Editing a nanobody against a peptide with a nif11-like leader

The target is a ribosomally synthesized peptide with a nif11-like leader, from Alphaproteobacteria.

Target sequence: MTDKEAINLLEKQIMALVAAGVDMSMDQEFFRVGEYDLALEGVYVAHKKHPGVLDAKEVRSLVDDFGMDTTEFDR

Starting nanobody, numbered sequentially rather than by an antibody scheme: QWQLVESGGGLVQAGGSLRLSCTASGFIFEFMAIGWYRQTAGNEREWVAFILASGITGYADSVKGRFTISRDNAKNTVYLQMNSLKPEDTAVYYCAAAVNPTRGRSWGQGTPVTVSS

Computed backbone of the complex, before any changes:
């Protein structure tokens, strides 16, 4: 996906987590200052902790697009 | 491998100030985003502030205008200047890399701060 599409999807996922009551305050600040890799790490952690809030295929799409290594987060 | 050690906590009256330090061993410190977090009894840790390798900062709404985060890469140290302290700032303060705070990984003992009125 394009960088613009990836950034838009990342913001959508942050806001979905916020709407579900998850504290994303640090990750919103990372997003605001353009630290998208750090914001995505926060989204991934929240996704695992709060199953059913985000679409798992869309999360995987972002992880793959960013080239994020999830090994540490998955153990 | 690097370690982060918090210091500078203590007892202070409301309205007072404290300066916390987060000192790292290891040469990769200057390339890392560092965050301050705090935890009250019975609650999860909450994010307070971060500083990026670039020097860009971010703050939680509850501390904006009162707390200032800064870094001195020559000393491998990040500071949290806490002014106009309130009893609600009472917590154990932790520093950590901002990238992966999950599962208590790389958390030190923290530095306790008590603000009395």

Every structure here, and every gain, loss or tie, is computed rather than measured.

In the nanobody's CDR2, L52 rests against target F30 and E35, and I56 against target V33. Is L to Y at position 52, together with I to L at position 56, expected to increase affinity?

Prediction: No; a large decrease is expected. The design has no reliable bound arrangement. Tyrosine may be too bulky, or leucine's branching may fit poorly, but the effects cannot be separated. The starting design remains the incumbent, the best so far.

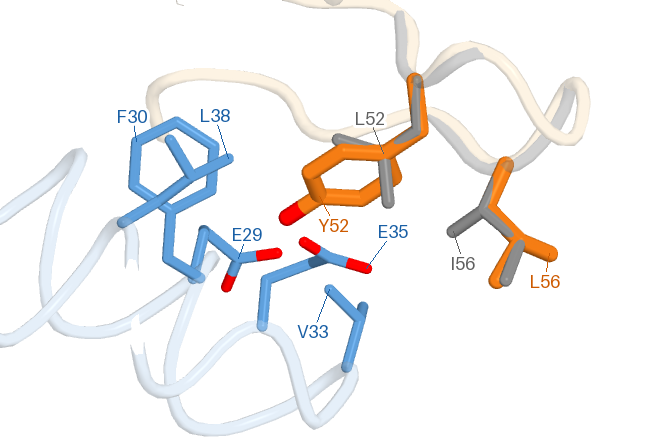
L to Y at position 52 and I to L at position 56 overlay the earlier pose, with old side chains gray, new ones orange, and target F30, V33 and E35 blue. Only one of the repeated predictions is pictured each time, with dashes for its possible hydrogen bonds; some don't hold up in repeat predictions, and the text doesn't count them.

The binder's V99, in CDR3, leans on target L38. Would V to I at position 99 make it bind any differently?

Prediction: No, essentially no differently. Isoleucine only grazes target L38 and E41. Binder N100 gains contact with target V45, while binder R103 meets target F73 and forms a salt bridge with target E41. These contacts bring no evident advantage, and valine stays.

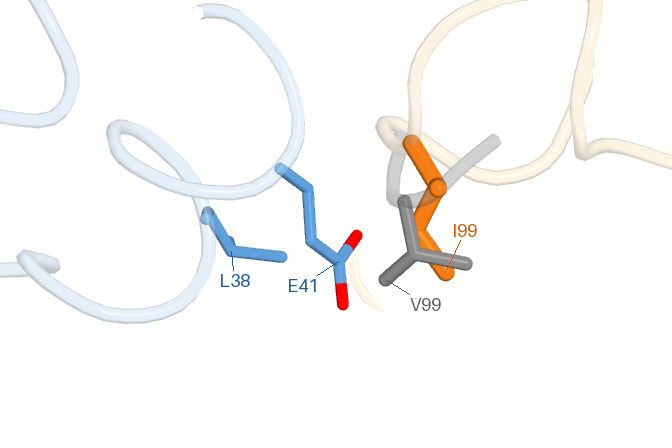
V to I at position 99 appears beside target L38 and E41.

The binder's R103, also in CDR3, lies against target R75 and hydrogen bonds to its backbone. What is the verdict on R to P at position 103?

Prediction: Beneficial. Proline gives up the hydrogen bond but sits against target F73 and R75. Binder N100 now touches target E41 and hydrogen bonds to the backbone of target L38, and binder T102 meets target E72. Proline's rigid ring may hold the loop in a suitable shape. The edit is kept.

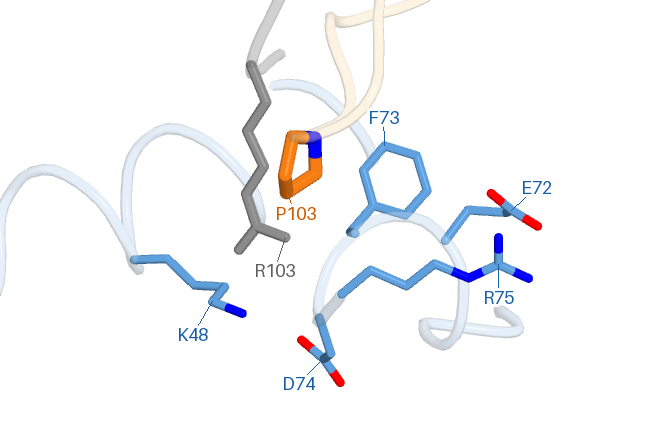
R to P at position 103 is shown with target E72, F73 and R75.

Nearby, binder P101 brushes target V45 and F73. Claim: P to G at position 101 makes a better binder than the incumbent. Agree or disagree?

Prediction: Disagree; it's about equal. Glycine brushes the same residues, while the contacts just gained by binder N100 and T102 disappear, suggesting that they contribute little. The incumbent stands.

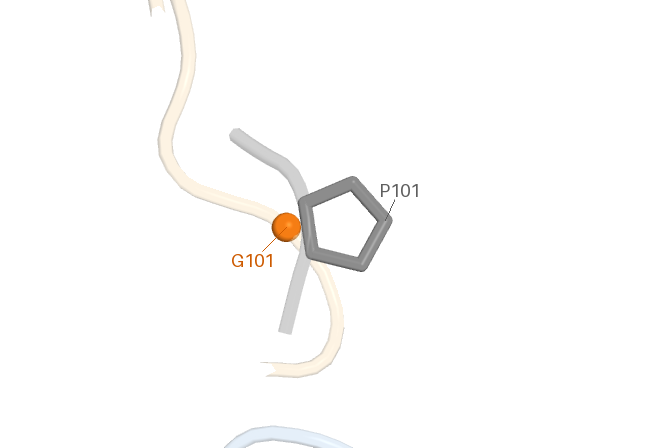
P to G at position 101 has no target residue near enough to draw.

The binder's A33, in CDR1, has no lasting target contact, and its V99 now skims target M26, L38 and E41. Does pairing A to L at position 33 with V to L at position 99 improve, impair or maintain binding?

Prediction: It likely improves binding. L33 just reaches target L38, while L99 makes no consistent contact. Extra hydrophobic bulk at 33 may help, but such faint contact explains little, and neither edit can take sole credit. Both carry forward.

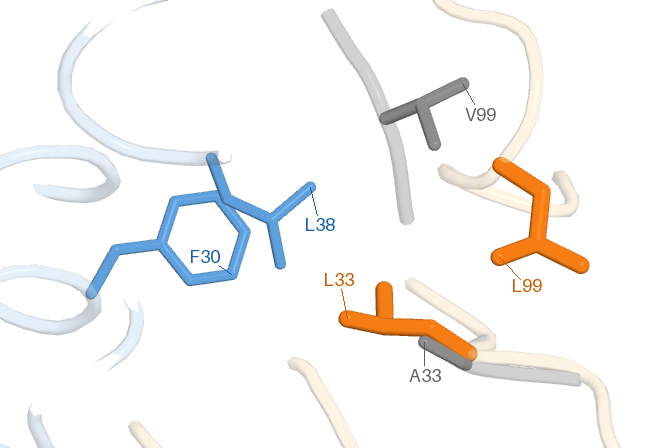
A to L at position 33 and V to L at position 99 appear near target F30 and L38, with the old binder laid onto the new pose.

Binder L99 has no regular partner on the target. Is L to R at position 99 expected to increase affinity?

Prediction: No; no change is expected. Arginine forms a salt bridge with target D27, hydrogen bonds to the backbone of target L38 and lies against target E41. The cost of immobilizing a long, charged side chain and stripping away its water may cancel these gains. Leucine stays.

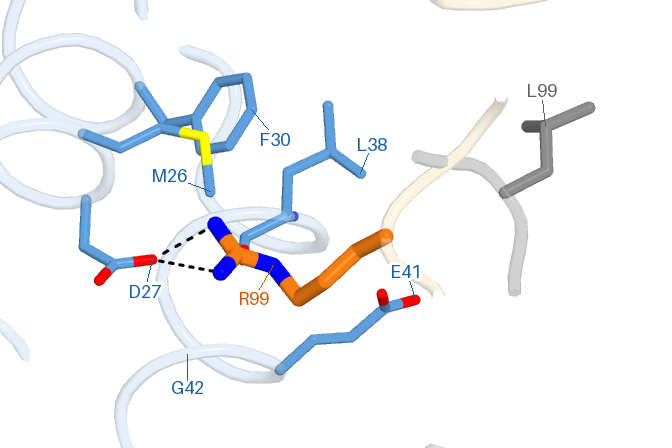
L to R at position 99 appears among target D27, L38 and E41, with the old binder laid onto the new pose.

The incumbent's P101 makes only glancing contact with target F73. Would P to I at position 101 leave it binding any differently?

Prediction: Yes, more weakly. Isoleucine grazes target V45 instead, which hardly explains the loss. Since proline and glycine both serve here, a branched side chain may disturb the loop's turn. The edit is dropped.

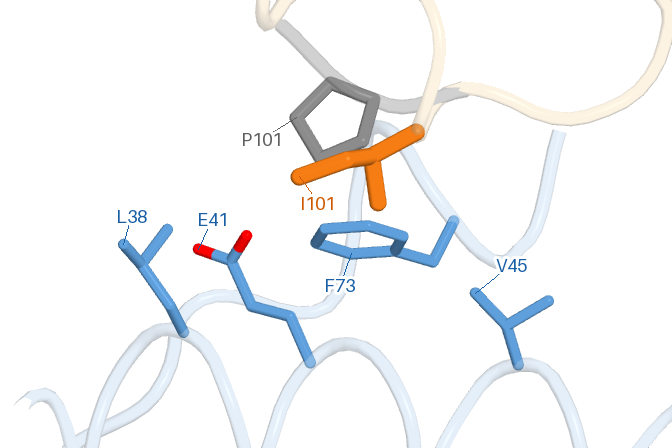
P to I at position 101 is drawn with target L38, E41, V45 and F73.

Binder L33 lightly touches target L38, as binder P101 does target F73. What is the verdict on L to Y at position 33 with P to G at position 101?

Prediction: Beneficial. Y33 settles against target M26, F30 and L38. G101 skims target E41, E72 and F73, and binder P103 gains contact with target E72. An aromatic ring spanning three hydrophobic residues is the likelier cause, since the glycine edit alone is neutral in an earlier design, though the two could cooperate. Both join the incumbent.

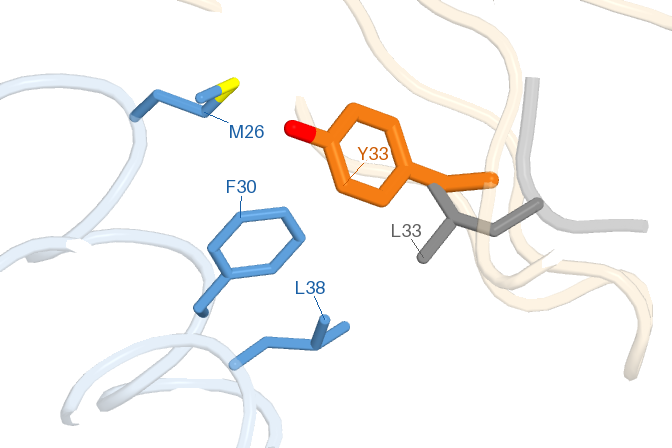
L to Y at position 33 is shown with target M26, F30 and L38.

In CDR2, binder G58 just grazes target E29. Claim: G to I at position 58 gives a better binder. Agree or disagree?

Prediction: Disagree; it binds far worse. Isoleucine presses against target E29 and F30, and binder F50 loses contact with both. Binder K64 also loses its salt bridge to target E29, although binder W47 gains a hydrogen bond to target S25. The added side chain seems to wedge apart a close fit. Glycine stays.

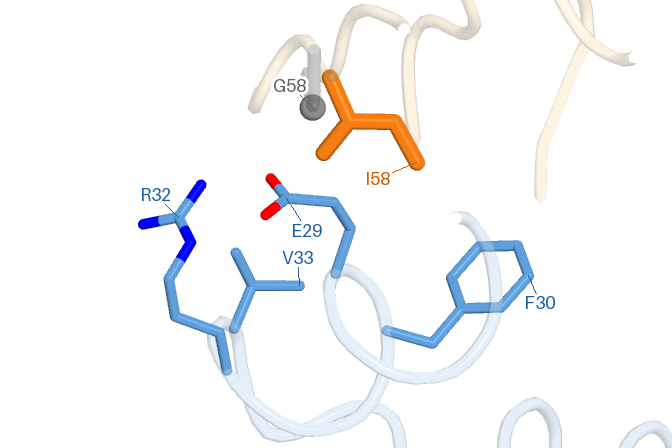
G to I at position 58 appears beside target E29, F30, R32 and V33.

The binder's F50, in CDR2, nestles against M26, E29 and F30 on a target helix. Does F to N at position 50 improve, impair or maintain binding?

Prediction: It likely impairs binding severely. No dependable complex emerges. Small, polar asparagine probably cannot cover the greasy surface that the phenyl ring does. The incumbent is unchanged.

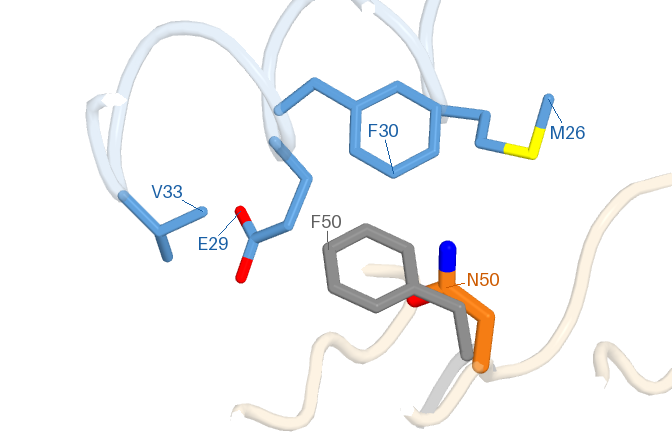
F to N at position 50 overlays the earlier pose, near target M26, E29 and F30.

With the ring of binder F50 lying on target M26, E29 and F30, is F to Y at position 50 expected to increase affinity?

Prediction: No; a large decrease is expected, and the binder cannot be placed with confidence. Tyrosine adds only a hydroxyl, so the site may lack either room or a hydrogen-bond partner for it. The edit is discarded.

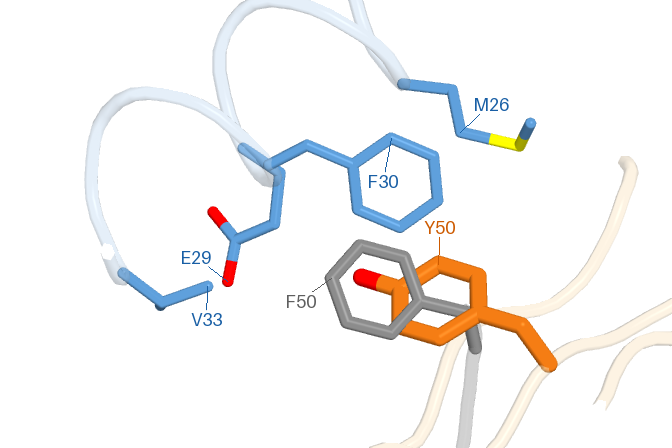
F to Y at position 50 is drawn with target M26, E29, F30 and V33.

Would F to I at position 50, which replaces the binder ring touching target M26, E29 and F30, change binding?

Prediction: Yes, the design binds much more weakly, and its placement is uncertain. Isoleucine is hydrophobic but shorter and branched, which suggests that the ring's flat shape and reach matter too. Phenylalanine stays.

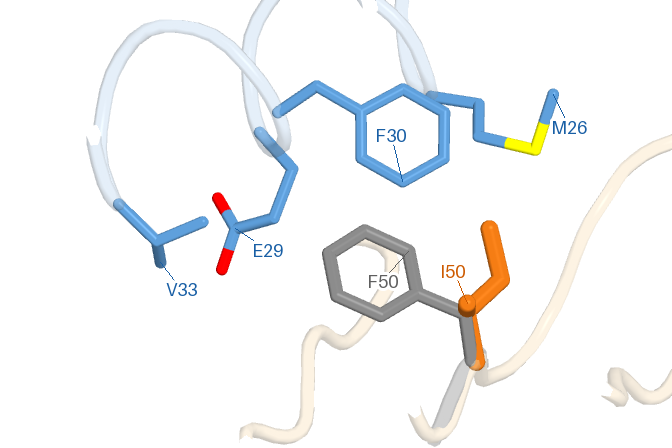
F to I at position 50 overlays the earlier pose, beside target M26, E29 and F30.

Binder G58 sits at the edge of contact with target E29. What is the verdict on G to N at position 58?

Prediction: Strongly detrimental, with no well-defined binding mode. Polar asparagine fares poorly just as nonpolar isoleucine does, pointing to a lack of space or a need for glycine's backbone freedom. The incumbent stands.

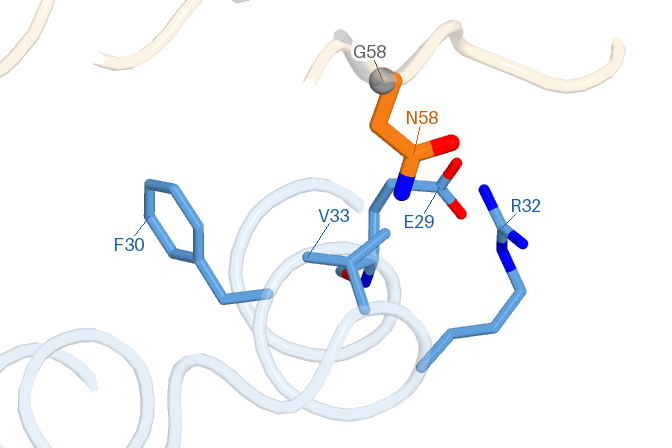
G to N at position 58 is set on the earlier pose, near target E29, F30 and V33.

Binder Y33 covers target M26, F30 and L38, while binder N100 brushes target E41. Claim: Y to K at position 33 with N to V at position 100 beats the incumbent. Agree or disagree?

Prediction: Disagree; it binds worse. K33 touches target L38 and forms a salt bridge with target E41. Binder V100 and L52 also meet target L38, but binder Y37 loses target M26. Losing aromatic cover over target M26 and F30 plausibly outweighs the new charge pair, though valine may share the blame. Neither edit is kept.

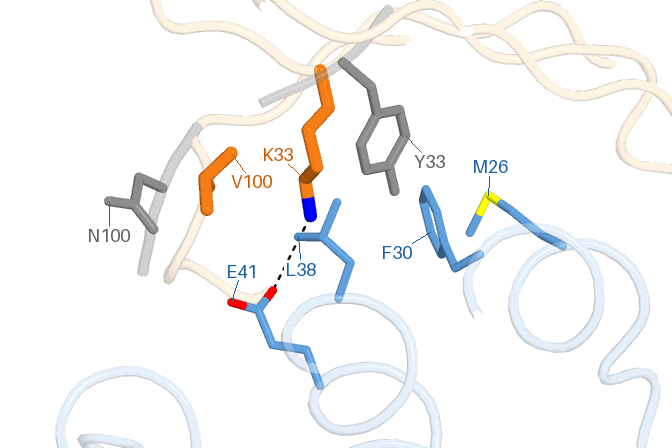
Y to K at position 33 and N to V at position 100 appear with target M26, F30, L38 and E41.

In CDR3, binder N100 has only its faint contact with target E41. Does N to L at position 100 improve, impair or maintain binding?

Prediction: It likely maintains binding. Leucine lies against target D37, L38 and E41. Two of these are acidic and may offer a hydrophobic side chain little reward. Asparagine stays.

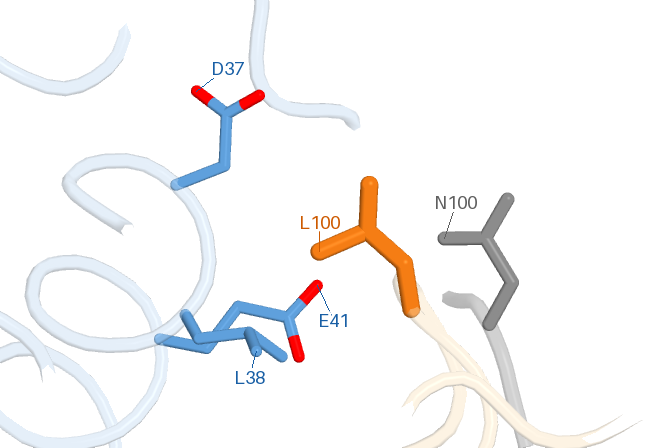
N to L at position 100 is shown beside target D37, L38 and E41.

The binder's G104, also in CDR3, makes no sustained contact with the target. Is G to E at position 104 expected to increase affinity?

Prediction: Yes, an increase is expected. Glutamate has no regular target partner either. Binder T102 gains contact with target E72, and binder Y37 loses target M26. The contacts do not explain the gain, though replacing glycine might steady the loop. This design becomes the incumbent.

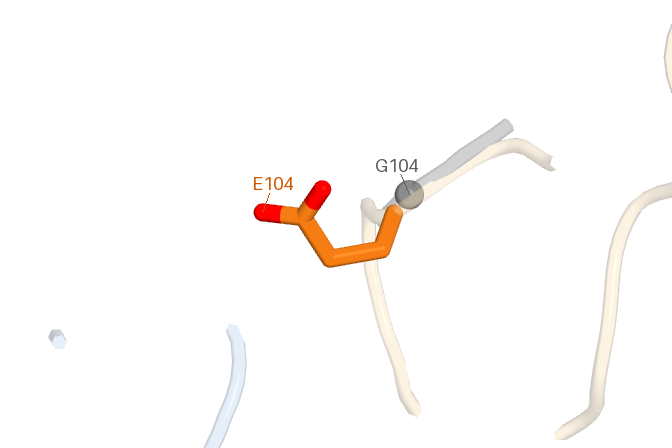
G to E at position 104 is shown with no target residue close enough to draw.

In CDR2, binder T57 skims target V33, and binder G58 skims target E29. Would T to V at position 57 with G to Y at position 58 change binding?

Prediction: Yes, the design binds far more weakly and finds no convincing position on the target. The other replacements of glycine make tyrosine the chief suspect, although valine's own effect is unknown. Both edits are dropped.

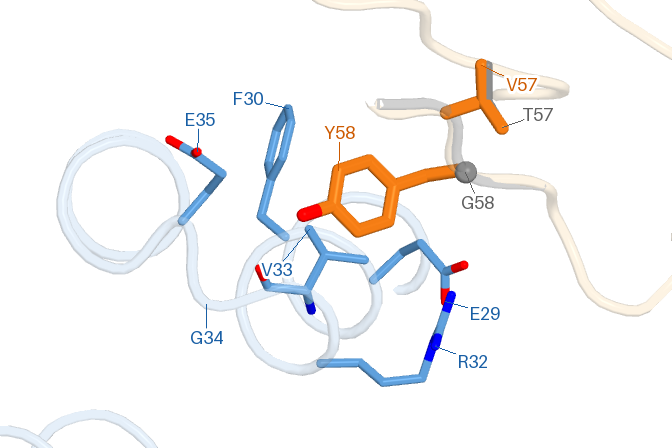
T to V at position 57 and G to Y at position 58 overlay the earlier pose, near target E29, R32 and V33.

Binder L52 rests on target E35, while R105, in CDR3, has no lasting target contact. What is the verdict on L to A at position 52 with R to Y at position 105?

Prediction: Detrimental. A52 scarcely reaches target E35 and L38, and Y105 grazes target M26. Target E35 gains a hydrogen bond from binder S54 and contact with binder I56, but binder F50 loses target M26 and binder T102 loses target E72. Shrinking leucine may shift the fit, though either edit could be responsible. Neither is retained.

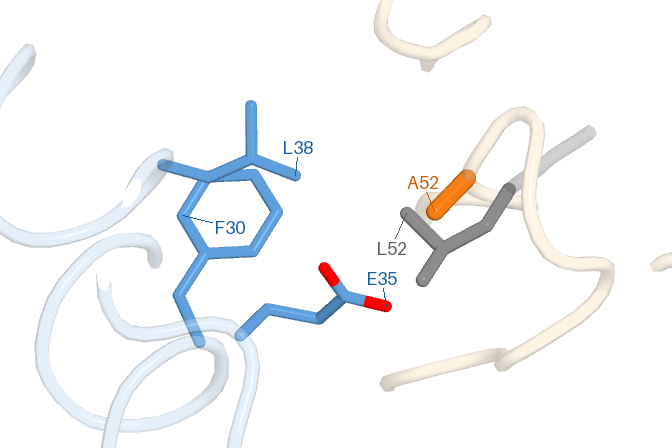
L to A at position 52 is drawn with target F30, E35 and L38.

Binder F50 lies against target M26, E29 and F30, and binder T57 brushes target V33. Claim: F to H at position 50 with T to M at position 57 makes a better binder. Agree or disagree?

Prediction: Disagree; it binds far worse, with no trustworthy bound structure. Histidine's polar ring is the likelier cause, given the other results at 50, but methionine is not tested alone. The incumbent stands.

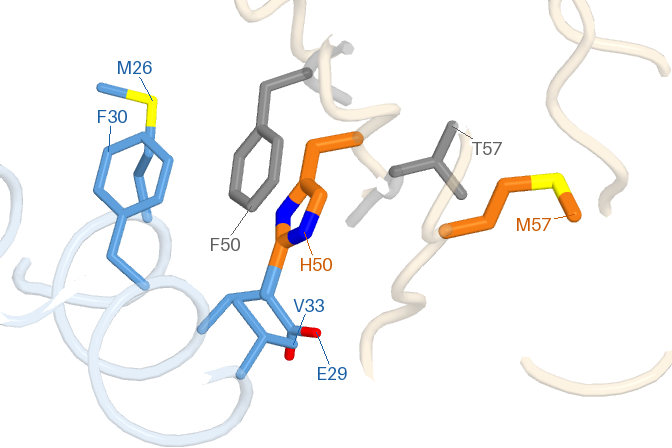
F to H at position 50 and T to M at position 57 overlay the earlier pose, near target M26, E29, F30 and V33.

The best design overall carries A to Y at position 33, V to L at position 99, P to G at position 101, R to P at position 103 and G to E at position 104. It is predicted to bind far better than the start, through a confidently modelled interface.

Final sequence: QWQLVESGGGLVQAGGSLRLSCTASGFIFEFMYIGWYRQTAGNEREWVAFILASGITGYADSVKGRFTISRDNAKNTVYLQMNSLKPEDTAVYYCAAALNGTPERSWGQGTPVTVSS

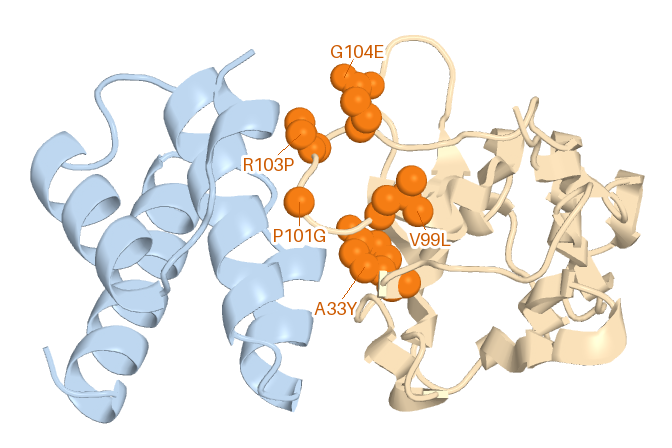
The final complex shows the target in pale blue, the binder in pale orange, and side chains that differ from the start as orange spheres.

What does this target want from a binder? The predictions favor aromatic cover over target M26 and F30: phenylalanine at binder position 50 and tyrosine at 33, which also reaches target L38. Alongside them, binder W47 lies on target S25, M26 and E29, and glycine at 58 appears to allow a close approach. The binder's hydrophobic M32, L52 and I56 meet target L38, E35 and V33, respectively. Its framework E44 and K64 form salt bridges with target K49 and E29, though neither is tested by an edit, and K64 sits near the like charge of target R32.

In CDR3, the predictions favor proline at 103, against target E72 and F73, and glutamate at 104, perhaps for loop shape. Extra contacts from 99 or 100 bring no computed gain. The predictions argue against replacing binder F50, even with tyrosine, against adding a side chain at 58, and against isoleucine at 101. Less certainly, since the evidence comes from paired edits, they also discourage lysine at 33 and alanine at 52.